Mutations in a minibinder directed at a DUF6894 family protein

Target, an alphaproteobacterial DUF6894 family protein (possibly one domain of it): MPRFFMHLVDGVDRILDPEGVEMPREAVEGYALRCARDCIAGDVRRGDIDFSYRIEVRDEADRLVHRLEFKDAVTIMTAPRVRPGTASSRSG

Starting binder, 63 residues: SDEEIIRRIRKYLSYGAALLKNGRKAGLREVLKEAFDRLIPKIKSKEEKEKYEKEAKELLKKI

Modelled complex:
Amino acid sequence: MPRFFMHLVDGVDRILDPEGVEMPREAVEGYALRCARDCIAGDVRRGDIDFSYRIEVRDEADRLVHRLEFKDAVTIMTAPRVRPGTASSRSG
Amino acid sequence: SDEEIIRRIRKYLSYGAALLKNGRKAGLREVLKEAFDRLIPKIKSKEEKEKYEKEAKELLKKI
Repeated sequence: MPRFFMHLVDGVDRILDPEGVEMPREAVEGYALRCARDCIAGDVRRGDIDFSYRIEVRDEADRLVHRLEFKDAVTIMTAPRVRPGTASSRSG
Repeated sequence: SDEEIIRRIRKYLSYGAALLKNGRKAGLREVLKEAFDRLIPKIKSKEEKEKYEKEAKELLKKI
């Protein structure tokens, strides 16, 4: 079973995964998504969200296998809801 | 600045907790060691330093 390392990276620092985890290659993207979402949930519990990080998944040969930006792990709905200007006039 | 160091410590703690939730106790230990050895000592405010020392130690107890 191959081993993959889930490193947490931003533009100035890296939090290295020293141990890695054995999993089939096809499980990597789901695992990375779960880890990112768990980390973001922890941030939210502390009252913030920091999307400046990404997960870089590397194999035992240090080859980049998958990259997941934190902003891509969740969906953010921040735009104001705008009803088409005809929403009320359509019925009346 | 303390604010930047604290932001990074918070990310280390959040990631460590995520590792623990996914059964990665050795990973949590290394993340906490890095935060405790490199980041927490740089905090100038005694109150903030003690706060994050306590939080890191509480997480470490779960290993």

The target site comprised a helical face (Y31 to R46), strand residues M6, L8 and I55, an acidic loop (D10 to V21), and D50 and Y53. The binder engaged it mainly through helix 1, the following loop and helix 2. Nothing was measured in a laboratory: all structures and outcomes were computed. Each mutant was compared with the baseline, the best design so far, which changed only where stated.

1. Y15→E and K21→E altered helix 1, where Y15 had contacted target L8, I15 and C39 and hydrogen-bonded to the M6 backbone, and K21 had paired with target D38. Set against the baseline, predicted binding was far inferior. No reliable binding mode emerged. A carboxylate among nonpolar residues and another facing D38 were both plausible causes.

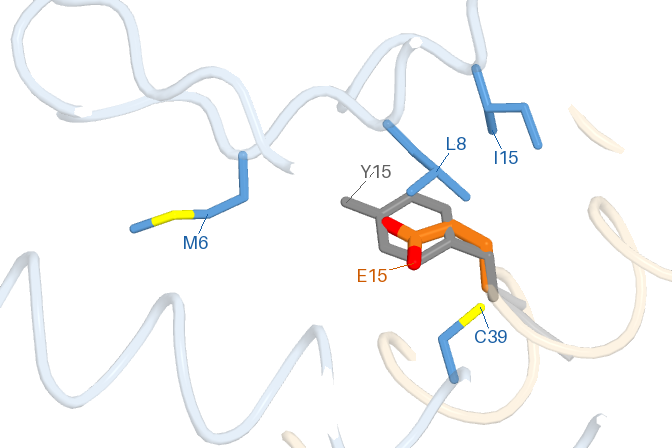
Y15→E beside target M6, L8, I15 and C39, with the old side chain gray, the new one orange and target residues blue. In every panel, a dashed line is a polar contact in that particular model; some don't hold up in repeat predictions, and the text doesn't count them.

2. S14→Q and A18→D changed helix 1. S14 had hydrogen-bonded to target D43 and R46 beside C39 and G42; A18 had touched target D38 and C39. Together they compromised predicted affinity. The binder could not be placed with confidence, perhaps because glutamine crowded the target helix or aspartate repelled D38.

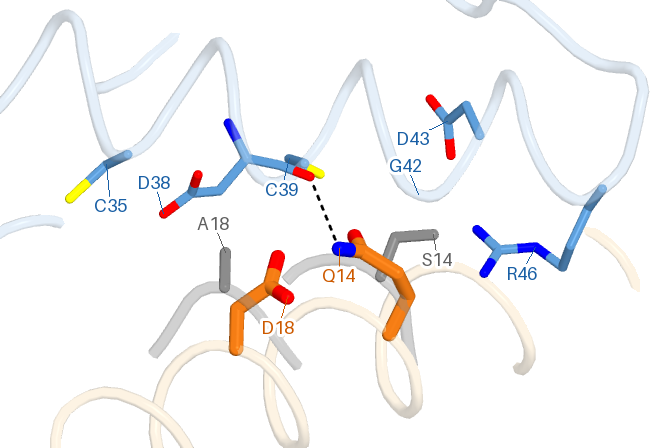
S14→Q and A18→D with target C35, D38, C39, G42, D43 and R46.

3. R8→Y and R10→Y replaced helix 1 arginines that had formed salt bridges, R8 with target D10 and D13, R10 with target D48. The pair was predicted to be detrimental. The tyrosines still reached target D10, D13 and R46, but neutral rings probably suited this acidic surface less well.

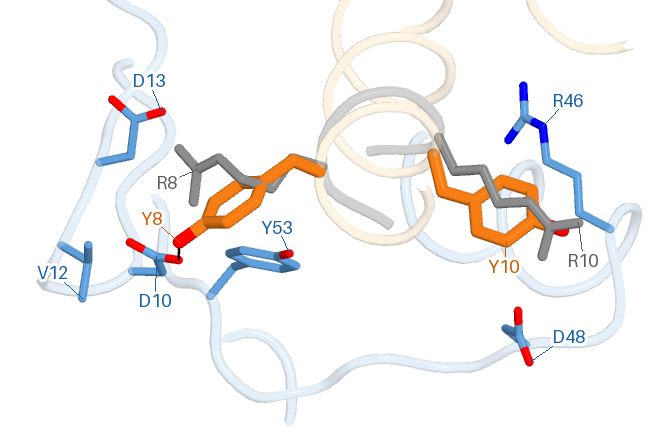
R8→Y and R10→Y with target D10, D13, R46 and D48.

4. A18→L enlarged the residue facing target D38 and C39. Modelled binding was indistinguishable from the baseline. Leucine touched target C35 and D38, while binder N22 lost its hydrogen bonds, suggesting room for nonpolar bulk without net gain.

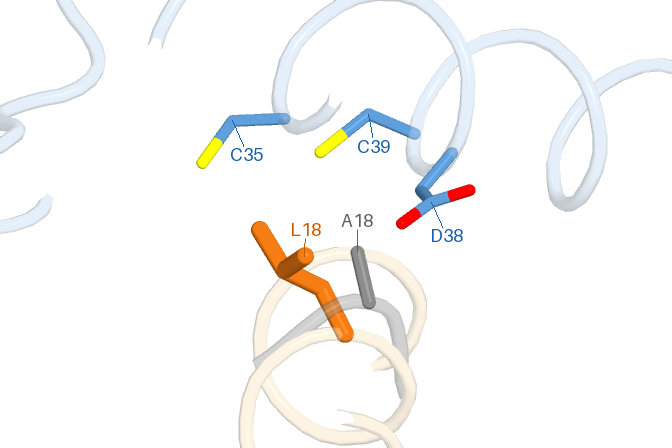
A18→L with target C35, D38 and C39.

5. R8→K and Y15→M changed the partner of target D10 and D13 and the ring lying against target L8, I15 and C39. Predicted affinity was conserved. K8 retained the D13 salt bridge, and M15 met target L8, I15 and D17. Nonpolar contact at position 15 apparently mattered more than tyrosine's hydrogen bond.

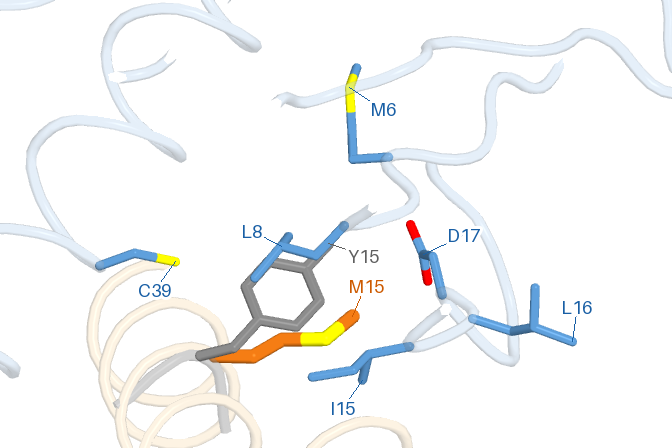
Y15→M with target M6, L8, I15, D17 and C39.

6. R24→K changed the binder loop residue that had paired with target D17 and rested against G20 and V21. It was predicted to impair binding. Lysine kept the salt bridge and V21 contact but lost G20, suggesting that arginine's broad, flat end contributed more than charge.

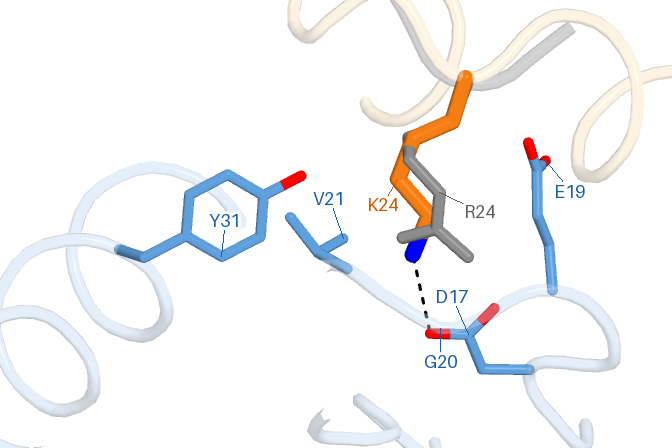
R24→K with target D17, G20 and V21.

7. K11→N and R24→T shortened two basic residues. K11, in helix 1, had paired with target D43 and contacted L8, D50 and Y53; R24 had paired with target D17. Computed binding was inferior. N11 reached only target Y53 and T24 only target P18, so lost salt bridges and reach were likely causes.

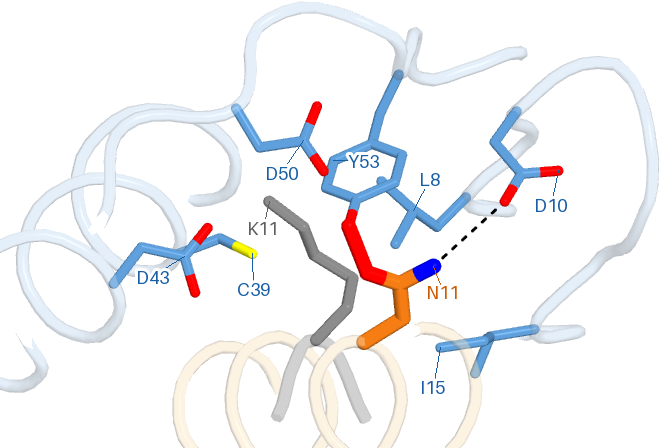
K11→N with target L8, D43, D50 and Y53.

8. Y15→M and V31→S altered residues in helices 1 and 2 that had both touched target I15. Expected affinity was compromised. M15 contacted target L8, C39 and I55, while S31 only grazed target L16 and P18. Since methionine was tolerated in mutant 5, losing valine's nonpolar contact was the likelier cause.

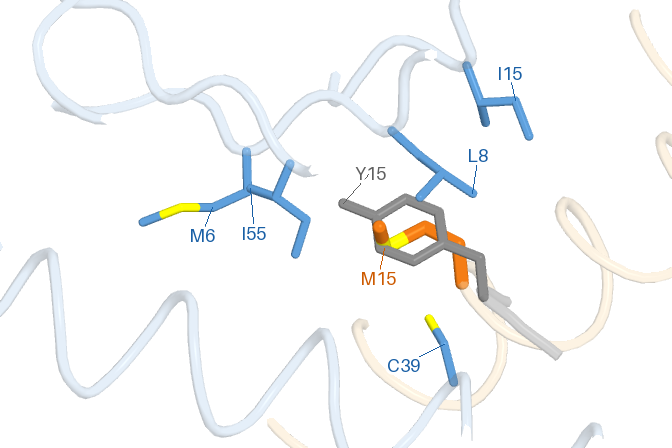
Y15→M with target L8, I15, C39 and I55.

9. N22→Q and R24→L replaced the end of helix 1, hydrogen-bonded to target R34 and D38, and the partner of target D17. The combination was predicted to be detrimental. Q22 touched only target Y31 and L24 only target V21, so polar interactions lost at either position could have been responsible.

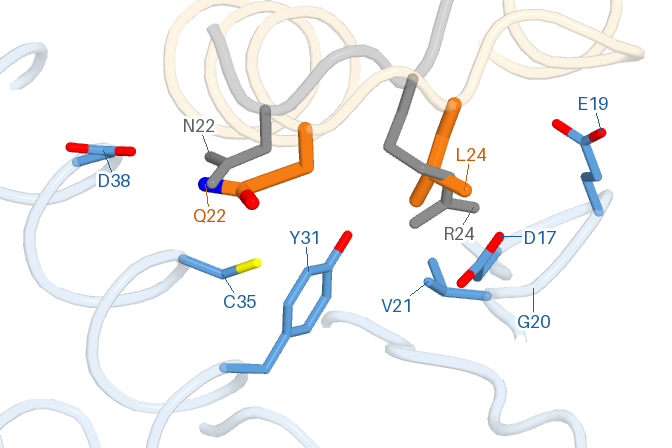
N22→Q and R24→L with target D17, V21, Y31 and D38.

10. K11→Y replaced the lysine bonded to target D43 and the D50 backbone. Modelled binding was inferior to the baseline. The ring lay against target L8, D10, I15 and Y53, which apparently could not compensate for those polar bonds.

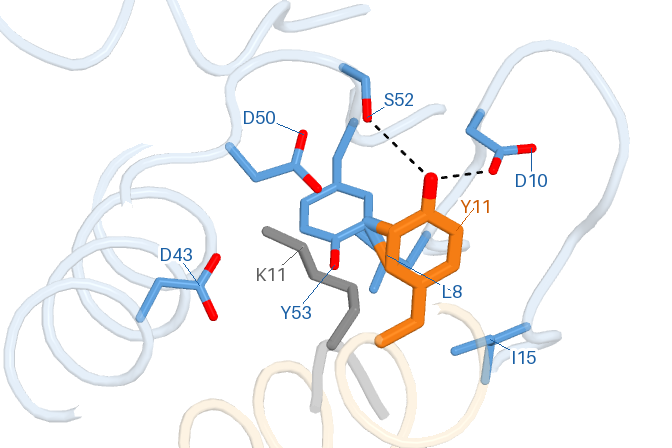
K11→Y with target L8, D10, I15, D43 and Y53.

11. L19→F changed a helix 1 residue that had made no consistent target contact. Predicted affinity improved, and this mutant became the baseline. F19 reached target D17, and binder R24 gained a hydrogen bond to the target G20 backbone. The larger ring probably filled space beside the target loop.

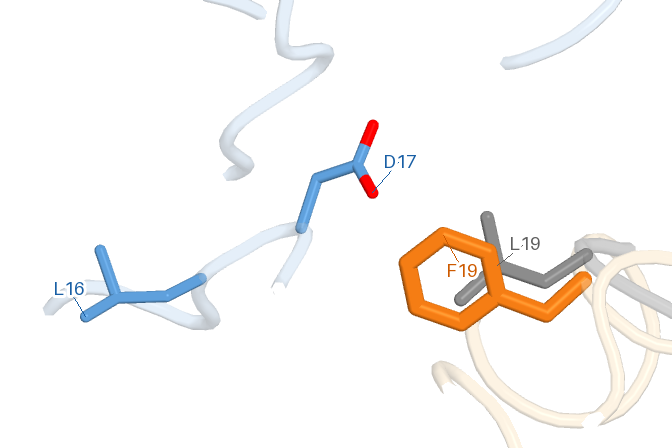
L19→F with target L16 and D17.

12. Y12→H and N22→R altered helix 1, where Y12 had touched target I15 and hydrogen-bonded to D13, and N22 had hydrogen-bonded to target D38. The pair was predicted to be beneficial and was carried forward. H12 kept only the I15 contact. R22 paired with target D38 and lay along Y31 and R34, plausibly outweighing repulsion from R34, although neither mutation was tested alone.

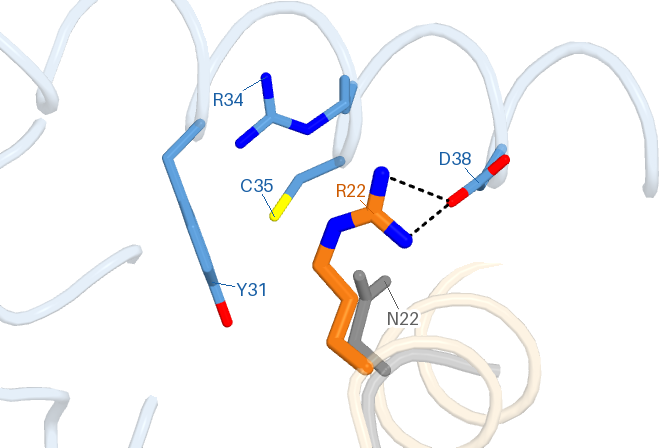
N22→R with target Y31, R34 and D38.

13. L13→Q in helix 1 and G27→I in helix 2 replaced residues that had only brushed target R46 and P18, respectively. Computed binding was inferior. Q13 made no lasting contact, I27 met target D17, and the binder shifted, with its R7 losing salt bridges to target D10 and D50. Bulk at position 27 may have displaced it.

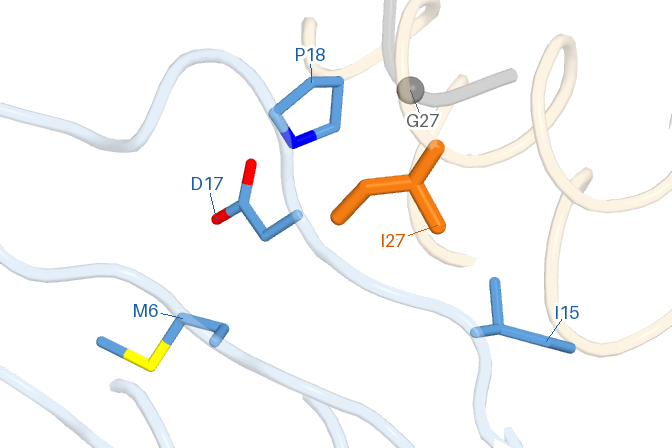
G27→I with target D17 and P18.

14. S14→N and E34→Q changed the serine hydrogen-bonded to target D43 and R46 and a helix 2 glutamate without stable target contact. Predicted affinity improved, and both entered the baseline. N14 hydrogen-bonded to target D43 and the C39 backbone, and Q34 to the target L16 backbone. Either amide may have helped, since both could donate hydrogen bonds to backbone carbonyls.

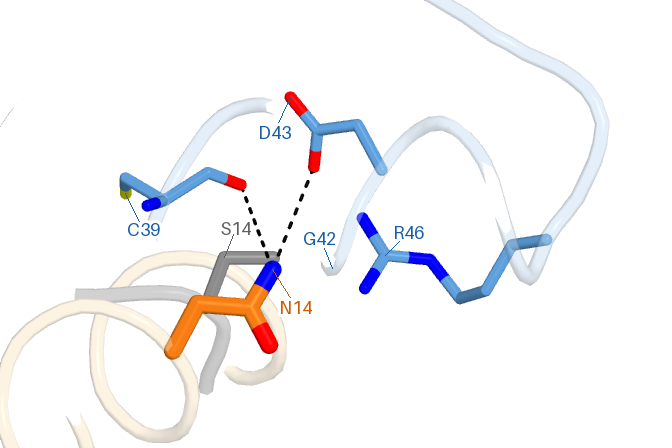
S14→N with target C39, G42, D43 and R46.

15. N14→D and R22→D replaced residues bonded to target D43 and D38, respectively. They were predicted to be detrimental. D14 paired with target R46 but sat near D43, and D22 retained only target Y31. Acidic side chains seemed poorly matched to this helix's aspartates.

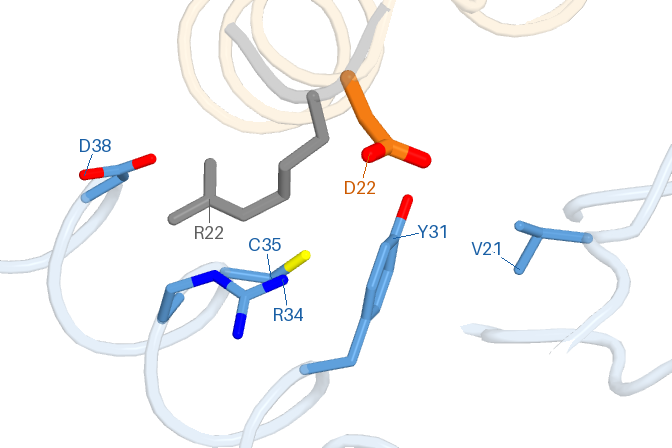
R22→D with target Y31, R34, C35 and D38.

16. R10→Y and Q34→V changed the arginine lying against target R46 and the glutamine bonded to target L16. Modelled binding was far inferior. Y10 still touched R46, but V34 lost steady contact, and binder F19 lost target M6 and C35. The missing backbone hydrogen bond was a plausible contributor, though Y10 had also featured in the unfavorable mutant 3.

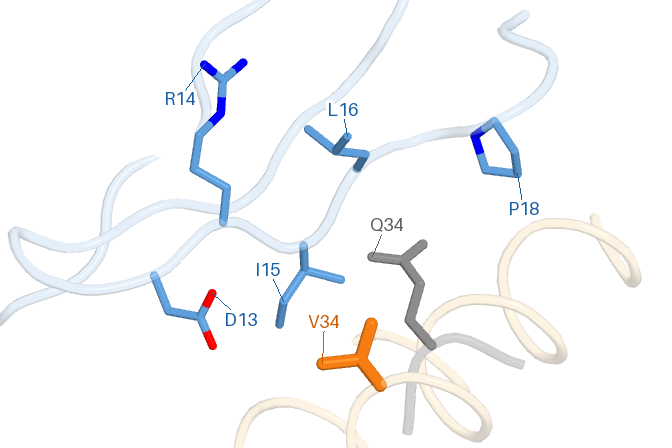
Q34→V with target I15, L16 and P18.

17. Y15→H replaced the ring contacting target L8, C39 and I55 and bonded to the M6 backbone. Predicted affinity was severely compromised. H15 touched target L8, I15 and C39 but lost I55 and the hydrogen bond. Given the earlier tolerance of methionine, histidine was probably too polar for this pocket.

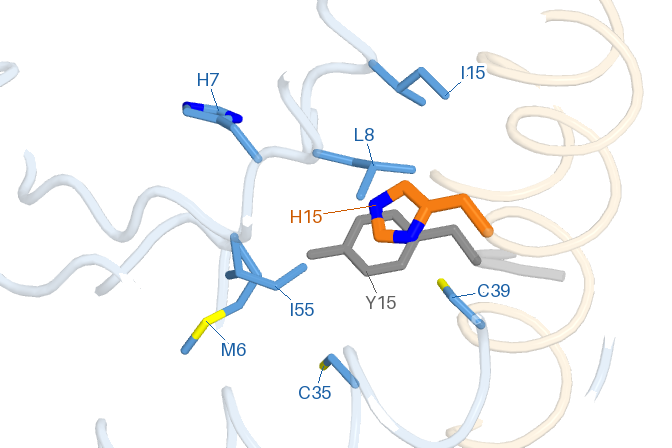
Y15→H with target M6, L8, I15, C39 and I55.

18. H12→Y and Q34→E restored starting residues at positions touching target I15 and L16, respectively. The pair was predicted to be strongly detrimental. Y12 regained its hydrogen bond to target D13, while E34 made no steady contact. As in mutant 16, this suggested a role for Q34 without isolating it.

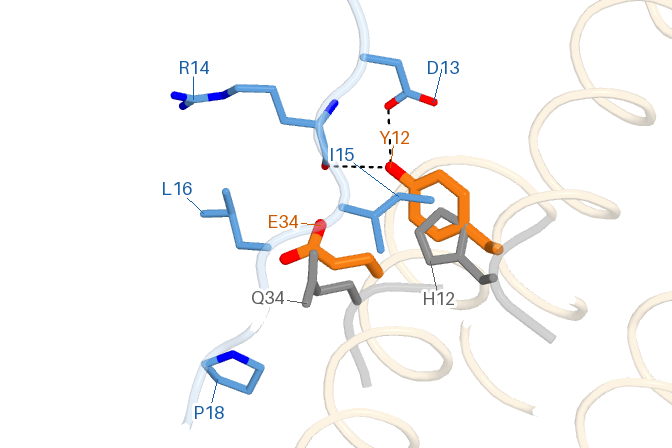
H12→Y and Q34→E with target D13, I15 and L16.

The best design was mutant 14, carrying Y12→H, S14→N, L19→F, N22→R and E34→Q. Its interface was modelled with confidence, and its predicted binding far exceeded that of the starting binder.

Final binder: SDEEIIRRIRKHLNYGAAFLKRGRKAGLREVLKQAFDRLIPKIKSKEEKEKYEKEAKELLKKI

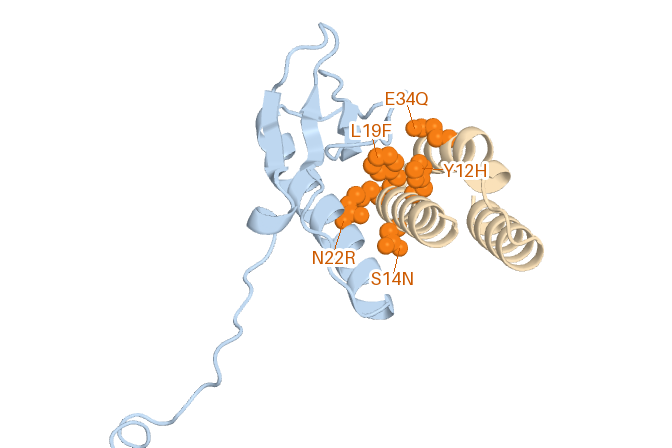
The final complex, with the target pale blue, the binder pale orange and side chains differing from the start as orange spheres.

The predictions favored a nonpolar center bordered by basic residues and hydrogen-bond donors. The center comprised binder Y15 in the target pocket around L8 and C39, F19 against target M6, D17 and C35, and V31 against target I15. At the border, binder K11 paired with target D43 and binder R24 with target D17, where even lysine fell short. Evidence from double mutants also favored positive charge at binder positions 8, 21 and 22, facing target D10 and D38, and amides at 14 and 34, bonded to the target backbone. The predictions disfavored histidine or charge at position 15, acidic residues facing the target's aspartates, neutral replacements for the salt-bridging residues and, less certainly, bulk at position 27.